# Swaps at a nanobody interface with UPF0250 protein CMP96_02780

The nanobody covered a surface made of a helix, several neighbouring strands and the N-terminal loop of its target, UPF0250 protein CMP96_02780 from Gammaproteobacteria. All structures and outcomes here came from computed predictions of the interface, and none was measured.

Target sequence: MQQPPTIEFPCEYPIKVIGIASTEFRQSVVRILKSFDERLSDQAIAVQPSAKGNYESIKVTLTATSESMLVKLFAELKTLPDLKMVL

Starting nanobody: QVQLVESGGGLVQPGGSLRLSCAASGSISSNTARGWYRQAPGKQRELVAHILRDGLTEYADSVKGRFTISRDNAKNTVYLQMNSLKPEDTAVYYCNEGDPGSAGLPRIRGDGGGSWGQGTQVTVSS

Residues are numbered sequentially along each chain, not by an antibody scheme. The binder's CDR3 loop lay between the target helix bearing Phe74 and Lys78 and the strand running from Lys84 to Leu87. CDR2 covered the target's strands around Lys16, Ile18 and Tyr55, while the framework met the N-terminal loop. Each round made one swap in the binder, starting from and compared with the best design so far.

## Round 1: aspartate in place of Pro100

Aspartate in place of CDR3's Pro100 ranked lower. Proline had rested against target Met85 and formed a backbone hydrogen bond with target Val86. The variant could not be placed reliably, but losing a rigid, nonpolar ring may have loosened this pairing.

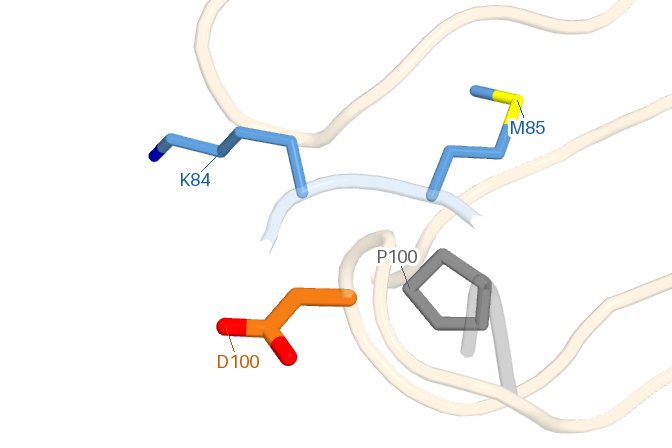
Aspartate (orange) in place of Pro100 (gray), overlaid on the earlier pose, with target Lys84 and Met85 (blue). The close-ups each come from a single predicted structure, whose polar contacts are dashed; a bond that most other predictions lack is treated as absent in the text.

## Round 2: tyrosine in place of Pro100

Tyrosine at the same position was predicted to be severely damaging. Its contacts were uncertain. Although tyrosine offers ample packing surface, it cannot restrain the backbone as proline does.

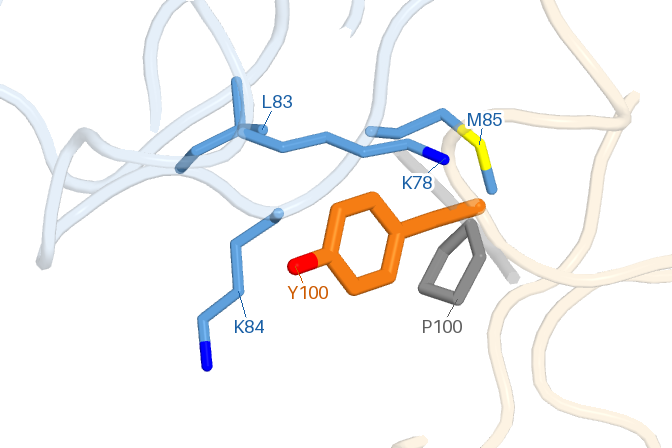
Tyrosine in place of Pro100, with target Lys78, Leu83, Lys84 and Met85.

## Round 3: tyrosine in place of Ser102

With tyrosine in place of CDR3's Ser102, predicted binding improved. Serine's hydrogen bond to target Lys78 gave way to packing against that lysine and target Phe74, and binder Asp99 also settled against the lysine. Covering this helix face with a ring probably outweighed the lost bond. The swap was carried forward.

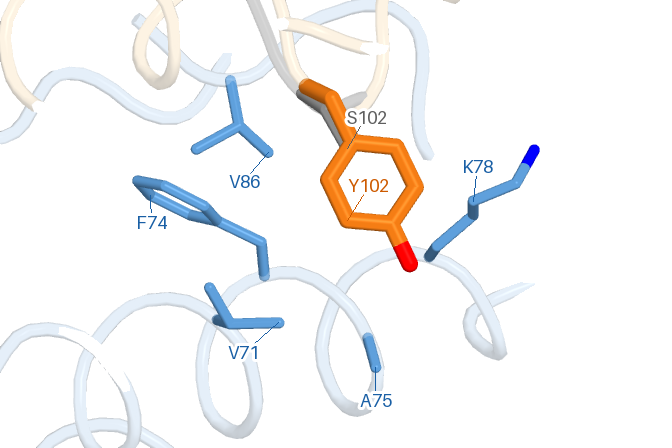
Tyrosine in place of Ser102, with target Phe74 and Lys78.

## Round 4: isoleucine in place of Leu105

Isoleucine in place of CDR3's Leu105 was predicted to bind worse than the new best design so far. Both side chains touched target Phe74, so the contacts did not explain the difference.

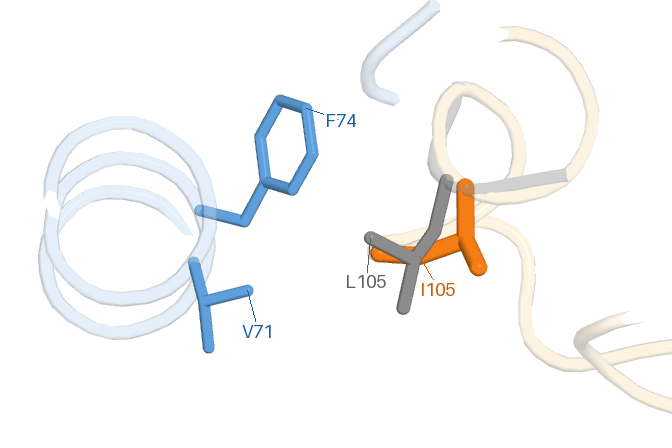
Isoleucine in place of Leu105, with target Val71 and Phe74.

## Round 5: proline in place of Arg107

Proline in place of CDR3's Arg107 ranked far lower. Arginine had lain against target Tyr13, and the variant had no dependable pose. Proline may have lacked the reach, or bent the loop unfavorably.

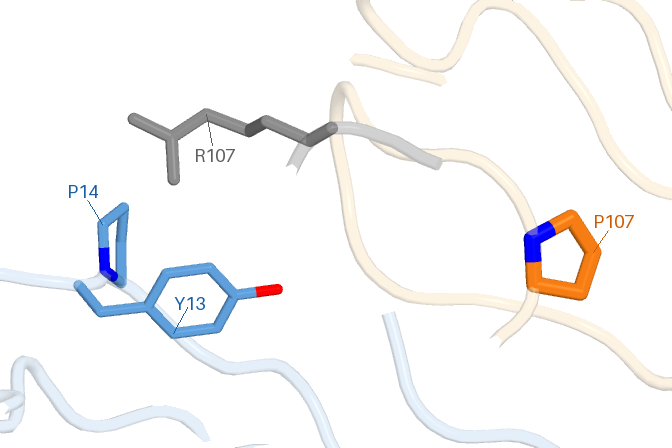
Proline in place of Arg107, overlaid on the earlier pose, with target Tyr13 and Pro14.

## Round 6: phenylalanine in place of Gly101

Predicted binding was sharply reduced by phenylalanine in place of CDR3's Gly101. Glycine had only grazed target Phe74, Leu83 and Val86. The ring reached target Lys78, Leu83 and Lys84, but binder Asp99 lost its packing against Lys78. So large a group probably crowded the site.

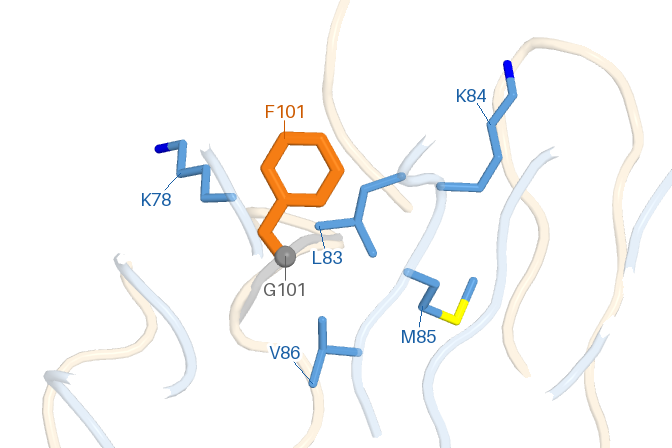
Phenylalanine in place of Gly101, with target Lys78, Leu83 and Lys84.

## Round 7: glycine in place of Arg107

Glycine in place of Arg107 was predicted to bind far worse. No trustworthy arrangement emerged, but removing the side chain presumably sacrificed the contact with target Tyr13 and made the loop more flexible.

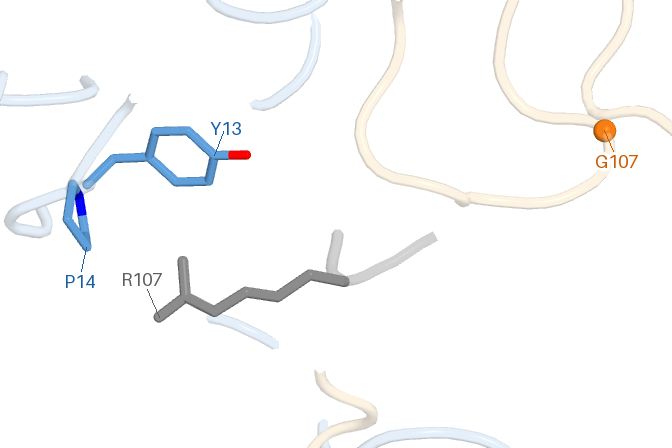
Glycine in place of Arg107, overlaid on the earlier pose, with target Tyr13 and Pro14.

## Round 8: tryptophan in place of Ile108

Tryptophan in place of CDR3's Ile108 ranked lower. Isoleucine had nestled among target Ile7, Tyr13, Glu67, Leu70 and Phe74. Tryptophan added a hydrogen bond to Tyr13 but lost Phe74, suggesting that this largely nonpolar pocket suited the more compact shape.

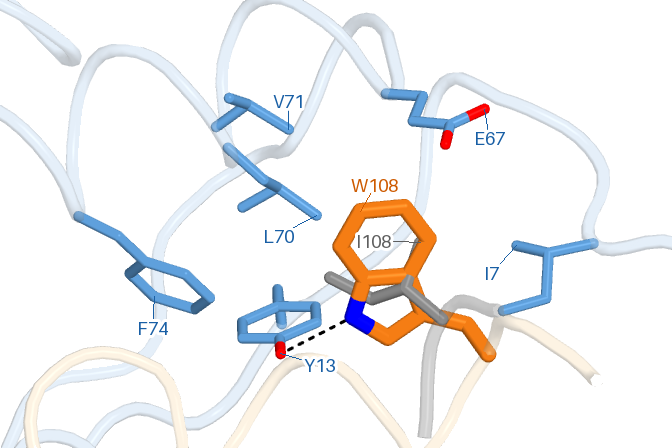
Tryptophan in place of Ile108, with target Ile7, Tyr13, Leu70 and Phe74.

## Round 9: tyrosine in place of Glu58

In CDR2, tyrosine in place of Glu58 was predicted to be highly damaging. Glutamate had formed a salt bridge with target Lys16 and touched target Ile18 and Met85. The new pose was uncertain, though lost charge and added bulk were plausible causes.

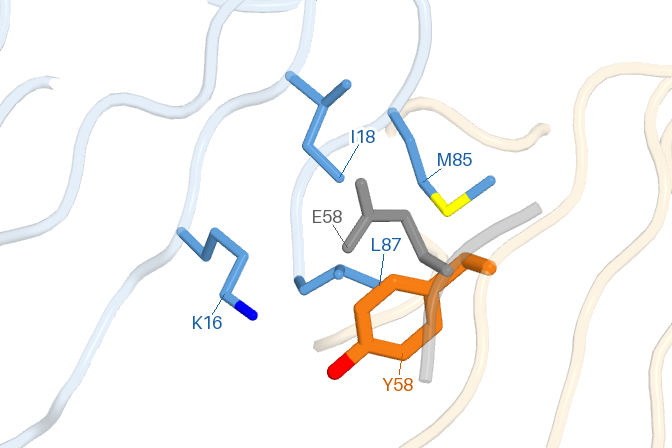
Tyrosine in place of Glu58, with target Lys16, Ile18 and Met85.

## Round 10: leucine in place of Glu58

Leucine in place of Glu58 reduced predicted binding. It preserved the packing against target Ile18 and Met85 but gave up the salt bridge, which pointed to a role for the negative charge.

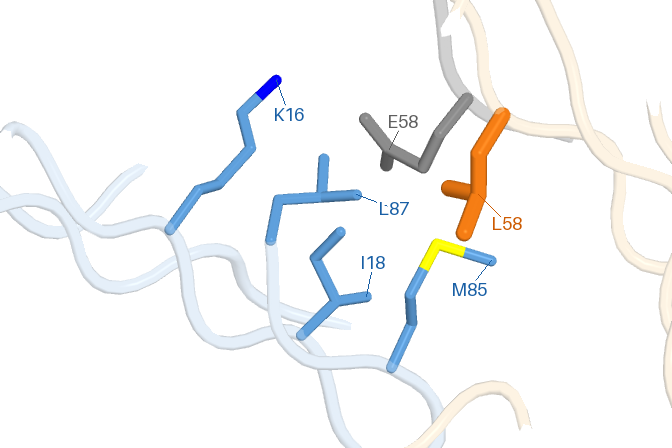
Leucine in place of Glu58, with target Lys16, Ile18 and Met85.

## Round 11: phenylalanine in place of Glu58

Phenylalanine in place of Glu58 ranked much lower. Like the tyrosine variant, it could not be positioned with confidence. Both rings fared worse than leucine, suggesting a penalty for bulk on top of the missing charge.

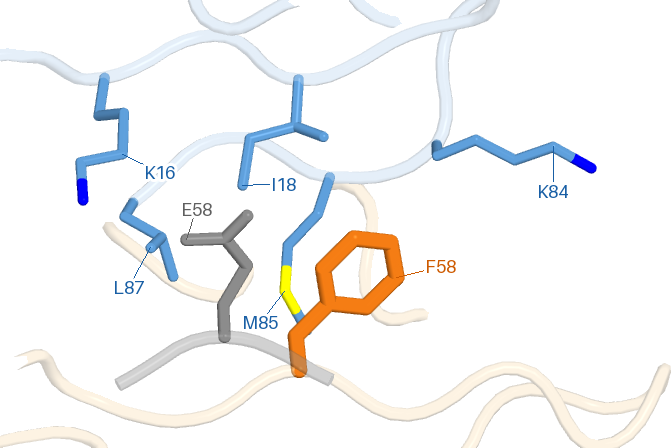
Phenylalanine in place of Glu58, with target Lys16, Ile18 and Met85.

## Round 12: phenylalanine in place of Ala103

With phenylalanine in place of CDR3's Ala103, the nanobody was predicted to bind much worse. The backbone bond to target Val86 survived and the ring gained target Met85 and Leu87, while binder Gln44 lost its hydrogen bond to target Pro5. These changes did not readily explain so large a drop.

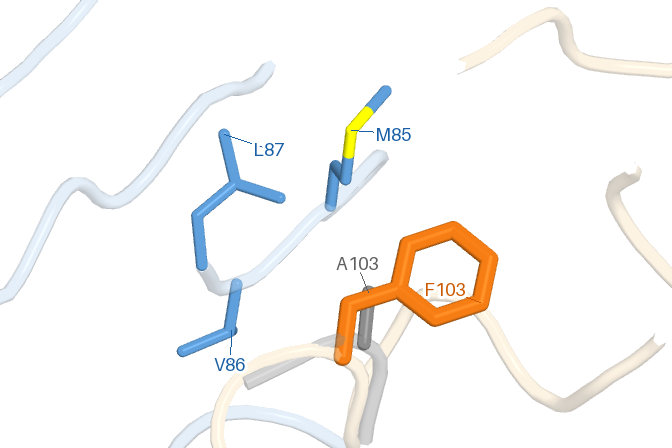
Phenylalanine in place of Ala103, with target Met85, Val86 and Leu87.

## Round 13: arginine in place of Leu56

Arginine in place of CDR2's Leu56 greatly reduced predicted binding. Leucine had leaned on target Tyr55 and Lys84. Arginine's contacts were unresolved, but its positive charge may have been unwelcome beside that lysine.

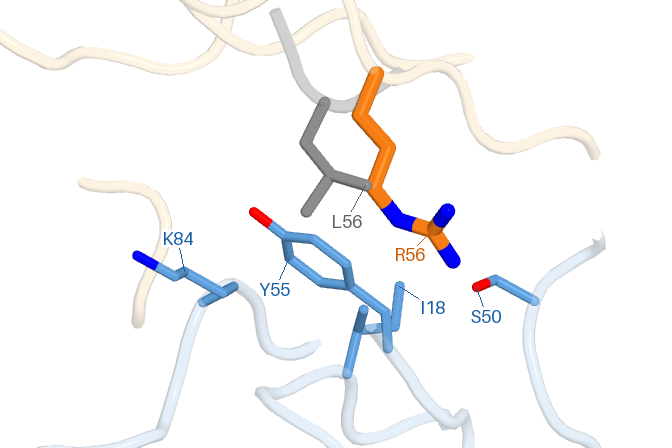
Arginine in place of Leu56, with target Ile18, Tyr55 and Lys84.

## Round 14: aspartate in place of Glu58

Aspartate in place of Glu58 was predicted to be strongly advantageous. It retained the salt bridge and packed against target Lys16, Ile18 and Leu87, leaving Met85. Binder His50 also gained contact with Leu87. The shorter acid may have let the surfaces fit more closely, and it was kept alongside Tyr102.

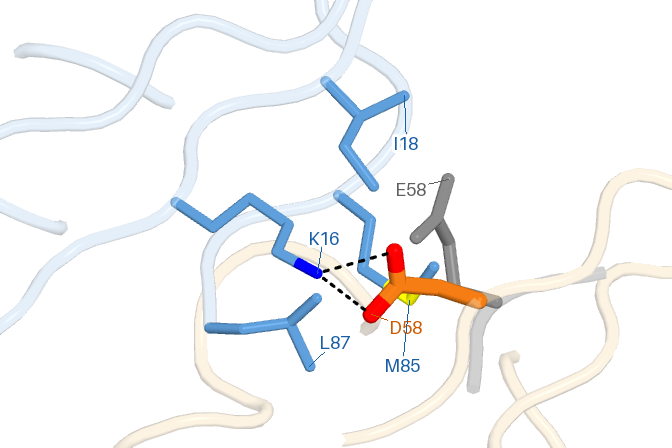
Aspartate in place of Glu58, with target Lys16, Ile18, Met85 and Leu87.

## Round 15: phenylalanine in place of Leu56

Phenylalanine in place of Leu56 ranked lower than the updated best design so far. Leucine had by then touched target Ile18, Tyr55 and Lys84, and the ring traded Lys84 for Met85. Binder Gln39 and Arg45 lost contacts with the target's N-terminus, perhaps reflecting a shifted fit.

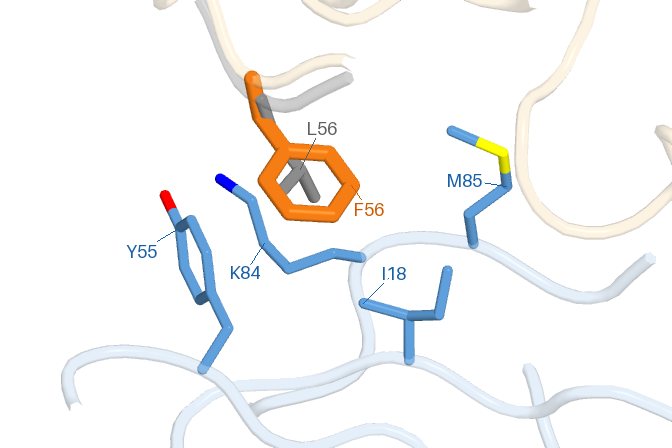
Phenylalanine in place of Leu56, with target Ile18, Tyr55, Lys84 and Met85.

## Round 16: tyrosine in place of Leu52

Tyrosine in place of CDR2's Leu52 was predicted to bind far worse. Leucine had spanned target Lys84 and Met85, whereas tyrosine held only Lys84, and binder Gln39 and Arg45 lost contacts with target Gln2. The larger, flat side chain apparently fitted this strand poorly.

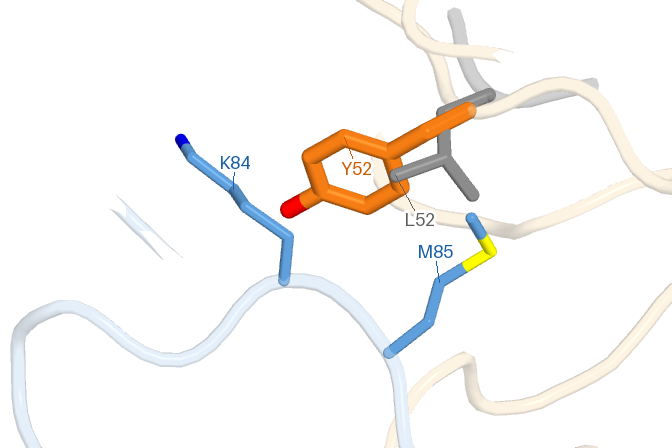
Tyrosine in place of Leu52, with target Lys84 and Met85.

## Round 17: aspartate in place of Arg107

Predicted binding was reduced with aspartate in place of Arg107. Arginine had packed against target Tyr13 and hydrogen-bonded to it and to the backbone of target Pro14 and Leu87. Aspartate touched only target Pro4, probably lacking the reach and donor groups for those bonds. Elsewhere, CDR3 gained packing while the framework lost N-terminal contacts.

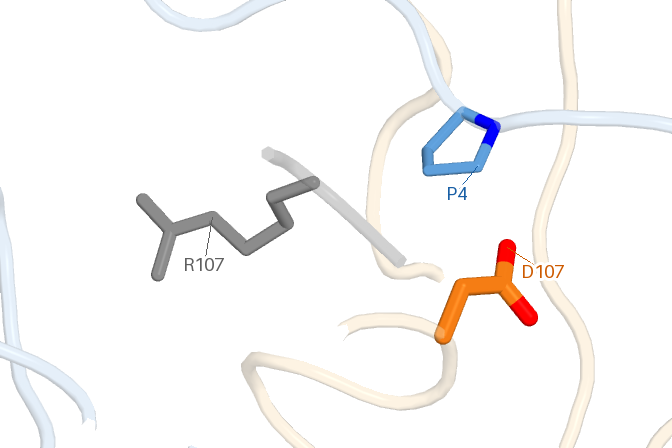
Aspartate in place of Arg107, with the old binder overlaid on the new pose and target Pro4 shown.

## Round 18: methionine in place of Pro100

Methionine in place of Pro100 ranked far lower. No reliable pose showed whether the contacts with target Met85 and Val86 survived. Acidic, aromatic and flexible nonpolar replacements had all lost ground, suggesting that proline's shape mattered.

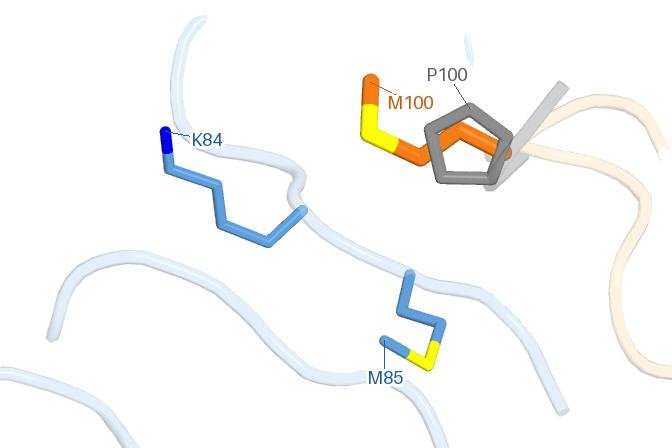
Methionine in place of Pro100, with target Lys84 and Met85.

## Round 19: alanine in place of Gly101

Alanine in place of Gly101 was predicted to bind better. Where glycine had hardly met the target, the methyl group rested on target Lys78, although binder Asp99 and Tyr102 stopped packing there. Alanine plausibly filled a space too tight for phenylalanine, and the swap was kept.

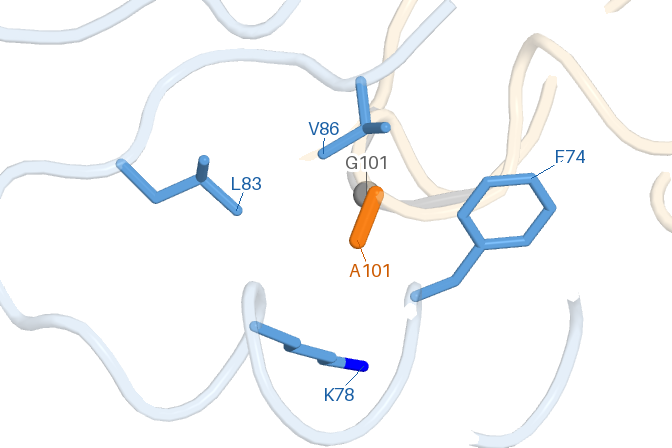
Alanine in place of Gly101, with target Phe74, Lys78, Leu83 and Val86.

## The resulting design

The best design overall combined aspartate in place of Glu58, alanine in place of Gly101 and tyrosine in place of Ser102. It ranked far higher than the start, and its interface was predicted with confidence.

Final sequence: QVQLVESGGGLVQPGGSLRLSCAASGSISSNTARGWYRQAPGKQRELVAHILRDGLTDYADSVKGRFTISRDNAKNTVYLQMNSLKPEDTAVYYCNEGDPAYAGLPRIRGDGGGSWGQGTQVTVSS

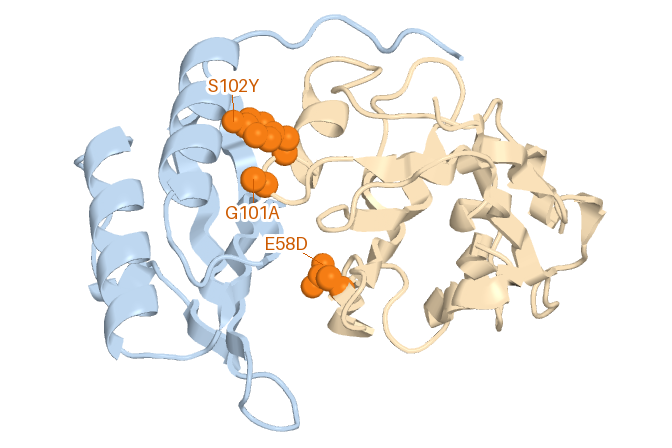
The final complex, with the target pale blue, the binder pale orange and the swapped side chains as orange spheres.

## What this target wants from a binder

In CDR3, the predictions favored backbone pairing with target Val86 through Pro100, Ala103 and Gly104, a small side chain at binder position 101, and an aromatic one at 102 against target Phe74. They preferred aliphatic Leu105 and Ile108 against the helix, and a long hydrogen-bond donor, Arg107, beside target Tyr13.

In CDR2, they favored a short acid at position 58 facing target Lys16, with leucines at 52 and 56 over the strands. They argued against replacing binder Pro100 or Arg107, removing the charge at 58, placing arginine at 56, or adding aromatic bulk at 52, 56, 58, 101, 103 or 108.